Side-chain swaps in a nanobody directed at a GAF domain-containing protein

The target is a GAF domain-containing protein from Burkholderiaceae, possibly a single domain of it.

Target sequence: MTNDDKPAAGDSQQQAEALQALAGYLERSLDRACSVIMMRHTADVCTVYLGDPESPRAELKQIGAISIPLANEMLASTSSGANLLQIGDQHYRFSRIFGQVDGVAAVVFAAL

Starting nanobody (VHH), numbered sequentially rather than by an antibody scheme: EVQLVESGGGLVQAGGSLRLSCVASGITIRDLFMAWYRQPPGNERDWVATIFGDETDYADSVKGRFTVSRDNAKNTLYLQMNSLEPEDTATYYCWDFNNAIWGQGTLVTVSS

Co-folded model of the target and the binder:
């Protein structure tokens, strides 16, 4: 009855890895007062940027790339809209929305 | 091998309704992150709606008028569009985040 209805999440180790990666990106976004933007081009990875999702992709700073399973676990472990999660000893408050950059689908995490 | 095929577009008068379909083959869409985007003539693609599990989200311009849904038995994503306006004129695409695949699109024209 009290079960959360999330789709099949990975094991607790995969969830922890995904959330720890997200926390690191969020902290970097706070340092620059911007958003974390994940994009799938046509490669086997998600490319991670910092910047303003309303800016052209050329103006975004690429800060990493993550595997598709890790990106999917970040999505499975978070909710659309506002999130408040404890990751390690820290609490993170952020929004997750879908959008686009230069007409290409993007996932945006913005610290609140 | 993975394909998304949109259908259901056409000419409709303002105030009318249409339902778009996106039939997937080569993948099972249950629990995938999927979305609808649209490209107005001469413009970039804009995000319209997203579905993941039971979570949905919508662009402000379509909230209350459009509904995204999924029929897992038919492996089909739907977009129900009500109270259509001329500004809704666009080619509509479905998007599969997991495989980074767009469909070919279906044209919706809303006349006044």
């Amino acid at each position: 009855m009290t079960n959360d209805d999330k789709p099949a999440a990975g094991d607790s180790q995969q969830q922890a890895e995904a959330l720890q990666a997200l926390a690191g990106y969020l902290e970097r976004s706070l340092d620059r007062a911007c958003s974390v933007i994940m994009m799938r081009h046509t490669a086997d990875v998600c490319t991670v940027y910092l910047g303003d999702p309303e800016s052209p992709r050329a103006e975004l700073k690429q800060i990493g790339a993550i595997s598709i399973p890790l990106a999917n676990e970040m999505l499975a472990s978070t909710s659309s809209g506002a999130n408040l999660l404890q990751i390690g000893d820290q609490h993170y408050r952020f929004s997750r929305i879908f959008g686009q950059v230069d007409g290409v689908a993007a996932v945006v995490f913005a610290a609140l | 091998e993975v394909q998304l095929v949109e259908s259901g577009g056409g000419l409709v008068q303002a105030g009318g309704s249409l339902r778009l379909s996106c039939v997937a083959s080569g993948i099972t869409i249950r629990d995938l992150f999927m979305a609808w985007y649209r490209q107005p003539p001469g413009n970039e693609r804009d995000w319209v709606a997203t579905i993941f599990g039971d979570e949905t989200d919508y662009a402000d311009s379509v909230k209350g008028r459009f509904t995204v849904s999924r029929d897992n038995a038919k492996n089909t994503l739907y977009l129900q569009m009500n109270s259509l306006e001329p500004e809704d004129t666009a080619t509509y695409y479905c998007w599969d985040f997991n495989n980074a695949i767009w469909g070919q699109g279906t044209l919706v024209t809303v006349s006044s």

All structures and outcomes here come from computed predictions, not from measurements.

(1) It seems that Phe97Asp, placed in CDR3 of the starting design, is unfavorable to predicted binding. Binder Phe97 rests against target Arg40, Cys46, Leu75 and Val107, and its backbone hydrogen-bonds to Arg40. The mutant cannot be placed reliably, but a small carboxylate probably suits this largely nonpolar patch poorly, even beside an arginine. The starting sequence remains the working design.

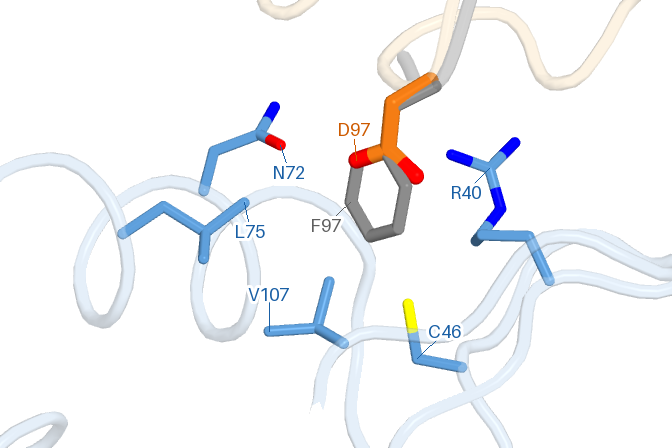
Binder swap Phe97Asp overlaid on the earlier pose, with the old side chain gray, the new one orange, and target Arg40, Cys46, Leu75 and Val107 blue. Only one of the repeated predictions is pictured each time, with dashes for its possible hydrogen bonds; some don't hold up in repeat predictions, and the text doesn't count them.

(2) As far as predicted binding goes, Glu55Met in CDR2 is detrimental. Binder Glu55 forms a salt bridge with target Arg96 and a hydrogen bond to the backbone of target Ser80. Uncharged methionine is a poor substitute in either role, which may explain the loss, although its position is uncertain. Glu55 stays.

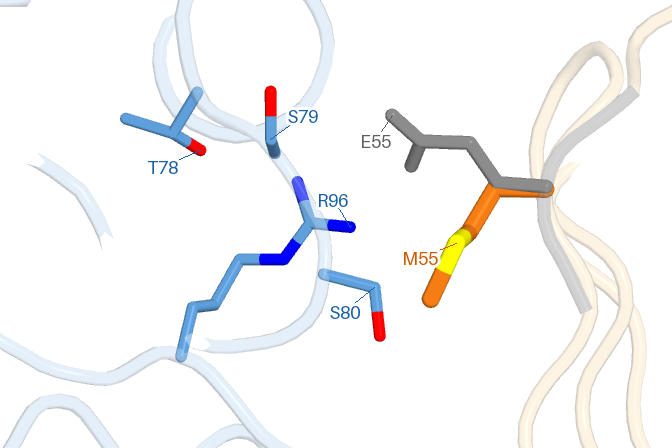
Binder swap Glu55Met overlaid on the earlier pose, beside target Ser79, Ser80 and Arg96.

(3) The binder with Phe33Ile in CDR1 and Phe97Gly in CDR3 is expected to bind less avidly than the working design. Binder Phe33 touches target Leu75, Arg96 and Phe98, sharing Leu75 with binder Phe97. Removing both rings plausibly leaves this surface poorly covered, but no dependable pose emerges and neither swap is isolated. Both are dropped.

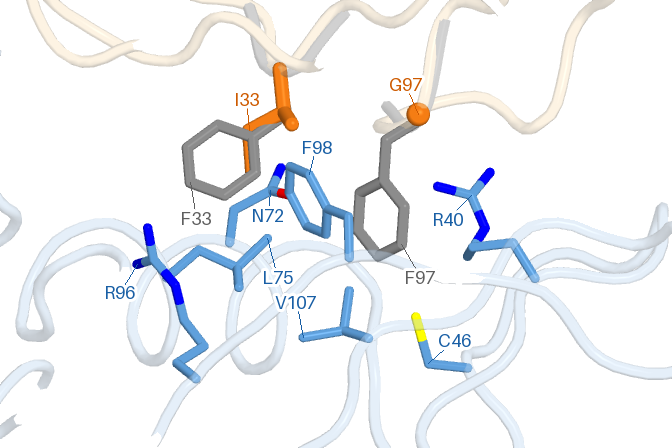
Binder swaps Phe33Ile and Phe97Gly overlaid on the earlier pose, with target Arg40, Leu75, Arg96 and Phe98.

(4) With Glu55His and Phe97Arg, the modeled association seems to deteriorate. Histidine lacks the negative charge that pairs with target Arg96, while arginine would bring a positive charge close to target Arg40. Either could hurt, but the new contacts cannot be assigned. The working design is unchanged.

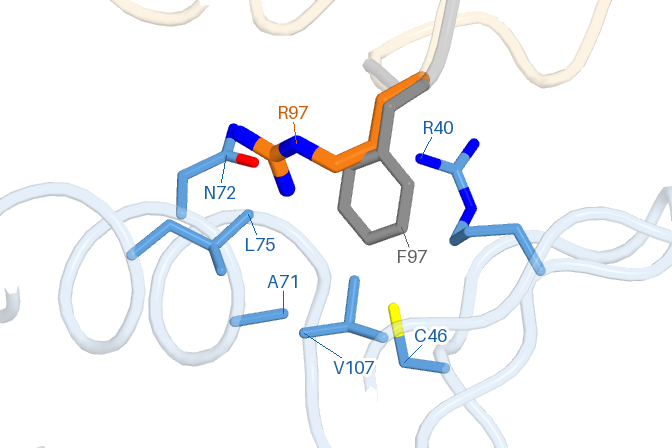
Binder swap Phe97Arg overlaid on the earlier pose, among target Arg40, Cys46, Ala71 and Leu75.

(5) When Asn98Asp and Ala100Asn are modeled in CDR3, the complex is greatly stabilized. Binder Asp98 keeps the backbone hydrogen bond to target Arg40 and the hydrogen bond to target Asn72. Binder Asn100 lies against Arg40 as alanine does, but adds a hydrogen bond to its backbone. Elsewhere, binder Asp57 settles against target Ser80. The added bond and a negative charge near the arginine may both help, though their shares are unknown. Both swaps enter the working design.

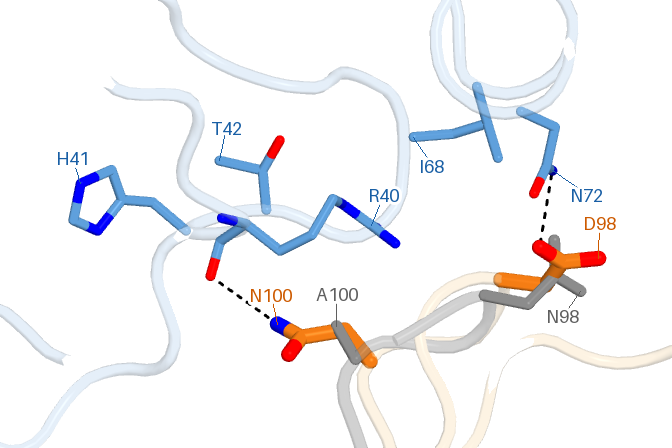
Binder swaps Asn98Asp and Ala100Asn, with target Arg40, Thr42, Ile68 and Asn72.

(6) It seems that Phe33Met and Phe97Trp, placed together in the working design, are unfavorable to predicted binding. Binder Met33 retains contact with target Leu75 and Phe98. Binder Trp97 leaves target Ala71 but reaches Met38, Cys46 and Val107 and hydrogen-bonds to Asn72. Meanwhile, binder Trp47 loses its backbone hydrogen bond to target Gln100, so the local gains may come at a cost elsewhere. Neither swap is kept.

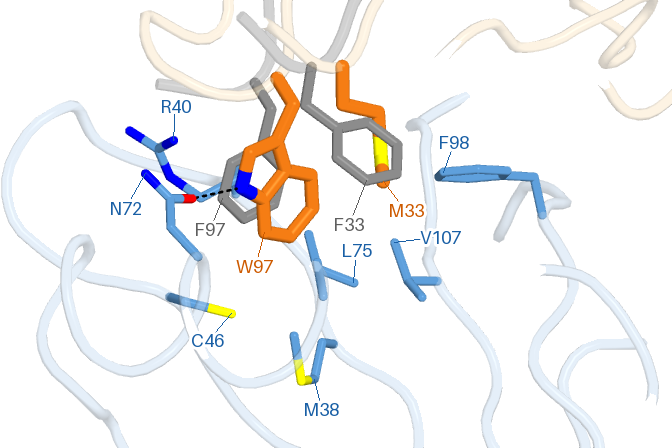
Binder swaps Phe33Met and Phe97Trp, with target Met38, Arg40, Asn72, Leu75 and Phe98.

(7) For predicted binding, Phe33Met alone is detrimental. Methionine still meets target Leu75 and Phe98 and also reaches Val107. Binder Trp95 gains contact with target Arg40, while binder Asp57 loses its packing against target Ser80. These changes do not clearly explain the result, though ordering a flexible side chain may carry a cost. The mutant is set aside.

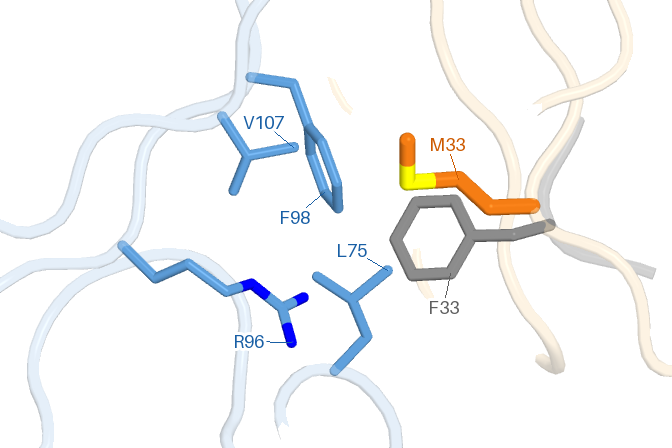
Binder swap Phe33Met, with target Leu75, Phe98 and Val107.

(8) The binder with Phe52Thr and Asp57Leu, both in CDR2, is expected to bind far less avidly than the working design. Binder Phe52 covers target Ala76, and binder Asp57 hydrogen-bonds to target Ser80. Threonine has less reach than the ring, and the leucine side chain cannot form that bond. Both are possible causes, as the mutant has no trustworthy pose. Neither is retained.

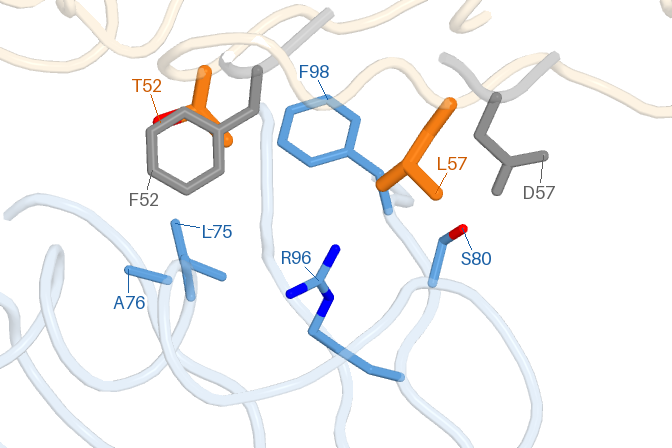
Binder swaps Phe52Thr and Asp57Leu, with target Ala76, Ser80, Arg96 and Phe98.

(9) With Glu55His alone, the modeled association seems to deteriorate sharply. Binder Glu55 lies along target Ser79 and Ser80, bonding to the Ser80 backbone and pairing with Arg96. Histidine's placement is unresolved, but together with the methionine result this suggests that the site needs a negative charge, and that polarity alone is insufficient. Glu55 stays.

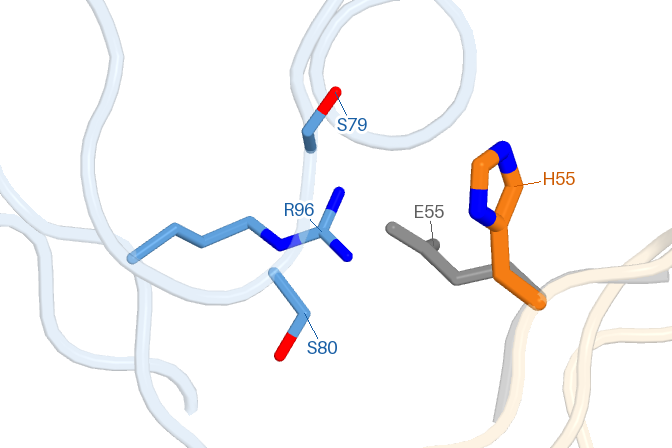
Binder swap Glu55His overlaid on the earlier pose, beside target Ser79, Ser80 and Arg96.

(10) When Thr50Arg in CDR2 and Asp98Arg in CDR3 are modeled, the complex is strongly destabilized. Binder Thr50 sits against target Phe98, and binder Asp98 bonds to target Arg40 and Asn72. No reliable arrangement is found for the mutant. Two long, positive side chains may crowd or repel a surface that already bears target Arg40 and Arg96. Both swaps are dropped.

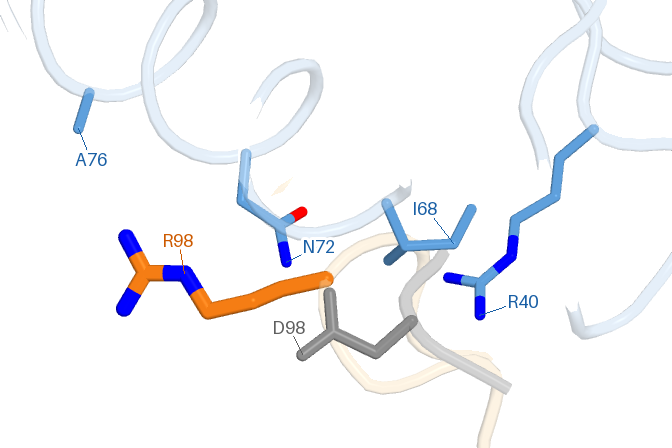
Binder swap Asp98Arg, with target Arg40, Ile68 and Asn72.

(11) It seems that Phe33Leu, placed in the working design, is favorable to predicted binding. Leucine touches target Leu75 and Phe98 just as phenylalanine does, so the contacts do not explain the gain. A compact, branched side chain may fit here better than either a ring or a flexible methionine. Leu33 joins the working design.

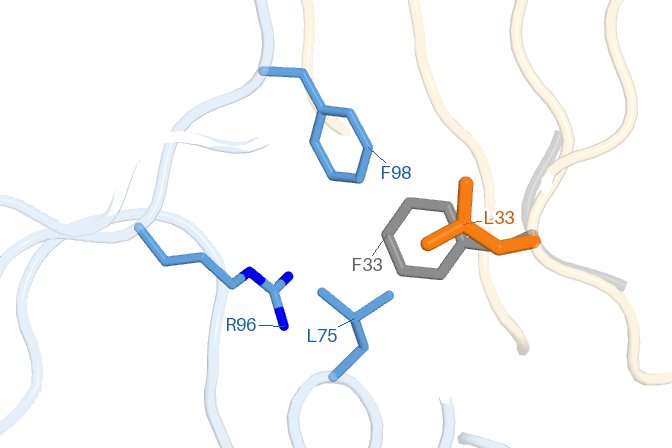
Binder swap Phe33Leu, with target Leu75, Arg96 and Phe98.

(12) As far as predicted binding goes, Phe97Tyr is highly detrimental. In the working design, binder Phe97 nestles among target Arg40, Ala71 and Leu75. Tyrosine adds only a hydroxyl, yet the mutant cannot be positioned with confidence. That group may lack room or a hydrogen-bonding partner. Phe97 stays.

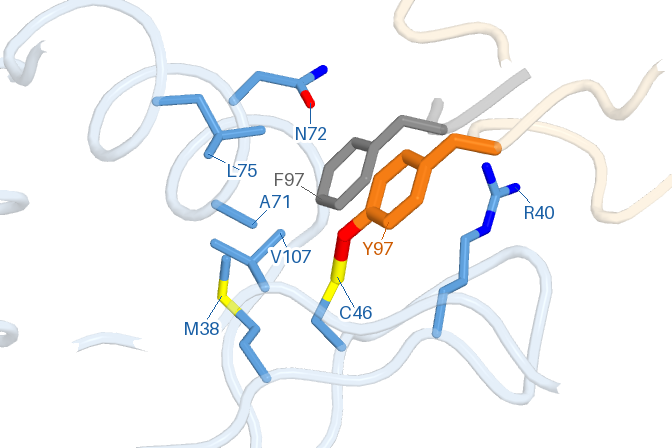
Binder swap Phe97Tyr, with target Arg40, Cys46, Ala71 and Leu75.

(13) The binder with Trp95Val in CDR3 is expected to bind far less avidly than the working design. Tryptophan spans target Arg40 and Ala105, whereas valine only grazes Ala105. The binder shifts, its Leu33 losing target Phe98 and its Glu44 exchanging target Asp102 and Gly103 for Gln100. New contacts from binder Tyr37 to target Gly99 and from binder Phe52 to target Asn72 apparently cannot make up for the large ring. Trp95 stays.

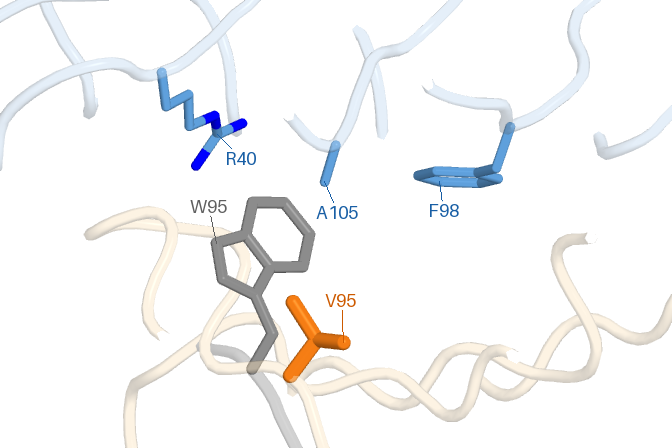
Binder swap Trp95Val, with target Arg40, Phe98 and Ala105.

(14) With Phe97Trp and Asn100Gln, the modeled association seems to deteriorate greatly. Binder Trp97 trades target Ala71 for Val107 and hydrogen-bonds to target Asn72, while binder Asp98 loses its own bond to that residue. Binder Gln100 still touches target Arg40 but does not bond to its backbone. The two larger side chains may disturb the loop's polar network, though their effects cannot be separated. Neither is kept.

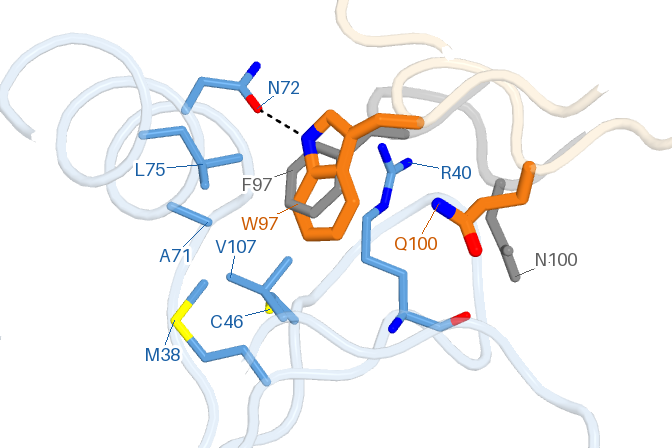
Binder swaps Phe97Trp and Asn100Gln, with target Arg40, Asn72, Leu75 and Val107.

(15) When Phe52Tyr is modeled, the complex is stabilized. Binder Phe52 touches target Lys6, Pro7, Leu75 and Ala76, whereas tyrosine lies against target Leu75 and Phe98 and hydrogen-bonds to the Ala76 backbone. The pose shifts: in the binder framework, Tyr37 moves its hydrogen bond from the backbone of target Gly99 to that of Ala105, and Glu44 releases target Asp102 and Gly103. The new hydroxyl plausibly anchors the ring against the target helix, although the rearrangement may also contribute. Tyr52 joins the working design.

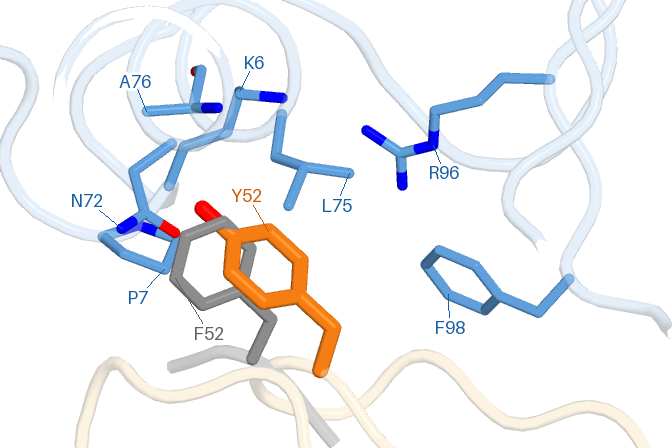
Binder swap Phe52Tyr, with target Lys6, Pro7, Leu75, Ala76 and Phe98.

(16) It seems that Phe97Ala and Asp98Leu are very unfavorable to predicted binding. Binder Phe97 now contacts target Arg40, Cys46 and Ala71, while binder Asp98 touches target Ile68 and bonds to Asn72. The mutant's pose is uncertain, but losing a ring and a polar partner together probably loosens the hold of CDR3. Both swaps are dropped.

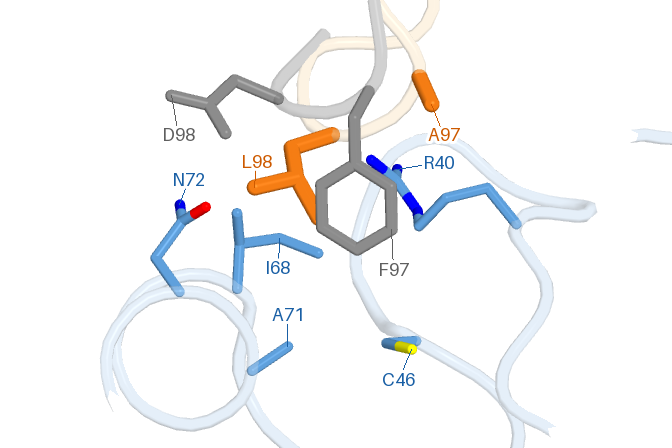
Binder swaps Phe97Ala and Asp98Leu overlaid on the earlier pose, with target Arg40, Cys46, Ile68, Ala71 and Asn72.

(17) For predicted binding, the pair Glu55Ala and Asp57Tyr is highly detrimental. Binder Glu55 still pairs with target Arg96, and binder Asp57 now hydrogen-bonds to the backbone of target Phe98. Alanine cannot form the salt bridge, and tyrosine may be too bulky, but there is no dependable pose to confirm the cause. Both acidic residues stay.

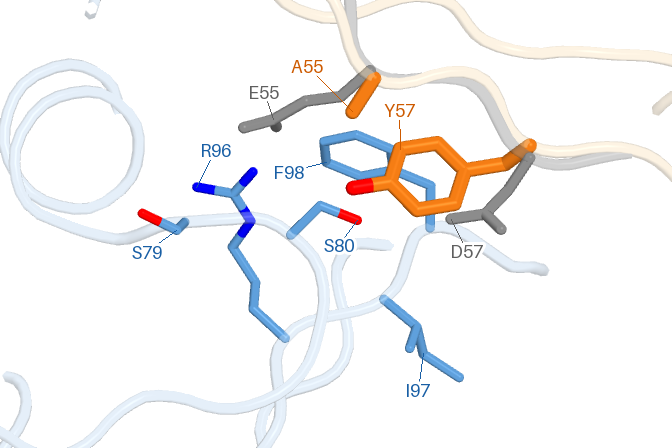
Binder swaps Glu55Ala and Asp57Tyr overlaid on the earlier pose, with target Ser80, Arg96 and Phe98.

(18) The binder with Tyr52Phe and Asp98Gly is expected to bind far less avidly than the working design. Binder Phe52 touches target Leu75 and Ala76 but gives up the Ala76 hydrogen bond and the contact with target Phe98. Binder Gly98 keeps its backbone bond to target Arg40 but loses Ile68 and Asn72, and binder Trp47 parts from target Gly103 and Ala105. Undoing the tyrosine gain probably explains some of the decline, and glycine may add to it. Neither swap is kept.

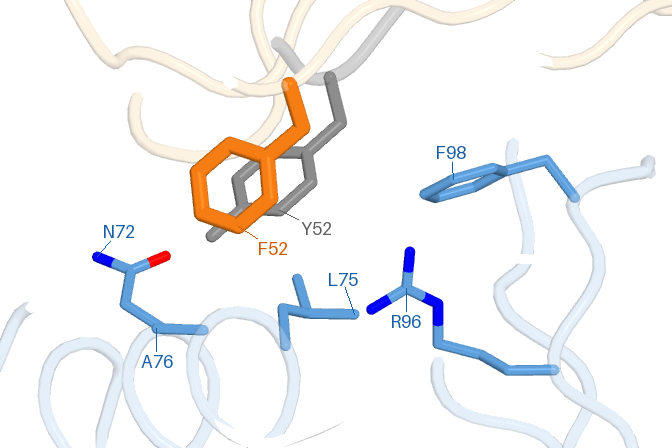
Binder swap Tyr52Phe, with target Leu75, Ala76 and Phe98.

The best design overall is mutant 15, which carries Phe33Leu, Phe52Tyr, Asn98Asp and Ala100Asn. It is predicted to bind far better than the starting nanobody, and its interface is modeled with confidence.

Final sequence: EVQLVESGGGLVQAGGSLRLSCVASGITIRDLLMAWYRQPPGNERDWVATIYGDETDYADSVKGRFTVSRDNAKNTLYLQMNSLEPEDTATYYCWDFDNNIWGQGTLVTVSS

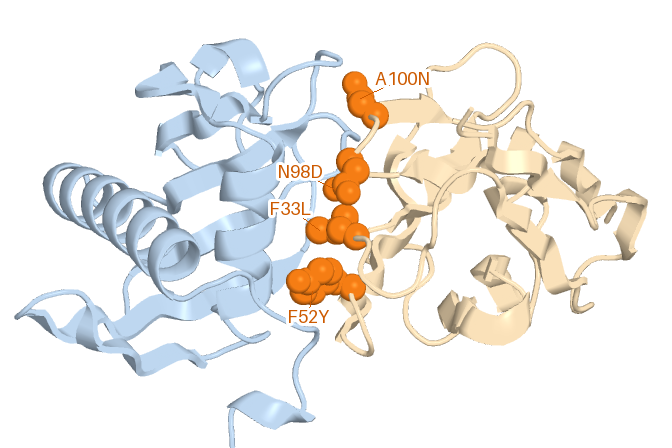
The whole final complex, with the target pale blue, the binder pale orange and the side chains that differ from the start as orange spheres.

The predictions favor a CDR3 that surrounds target Arg40 with both rings and polar groups. On the binder, this means a large tryptophan at 95, phenylalanine at 97, and the pair Asp98 and Asn100, which in the final model hydrogen-bond to target Asn72 and the backbone of target Thr42, respectively. Over the nonpolar patch of target Leu75 and Phe98, they favor leucine at binder position 33 and tyrosine at 52, where it can also bond to the target backbone. Binder Glu55 supplies the negative charge opposite target Arg96. Binder Thr50 and Asp57 also meet target Phe98 but are changed only alongside other positions, and the binder's framework contacts through Tyr37 and Trp47 are untested.

Single swaps in the binder argue against aspartate or tyrosine at 97, methionine or histidine at 55, valine at 95 and methionine at 33. With less certainty, the paired swaps argue against adding arginines to this face, enlarging or truncating residue 97, lengthening residue 100, or removing the acidic side chains at 57 and 98.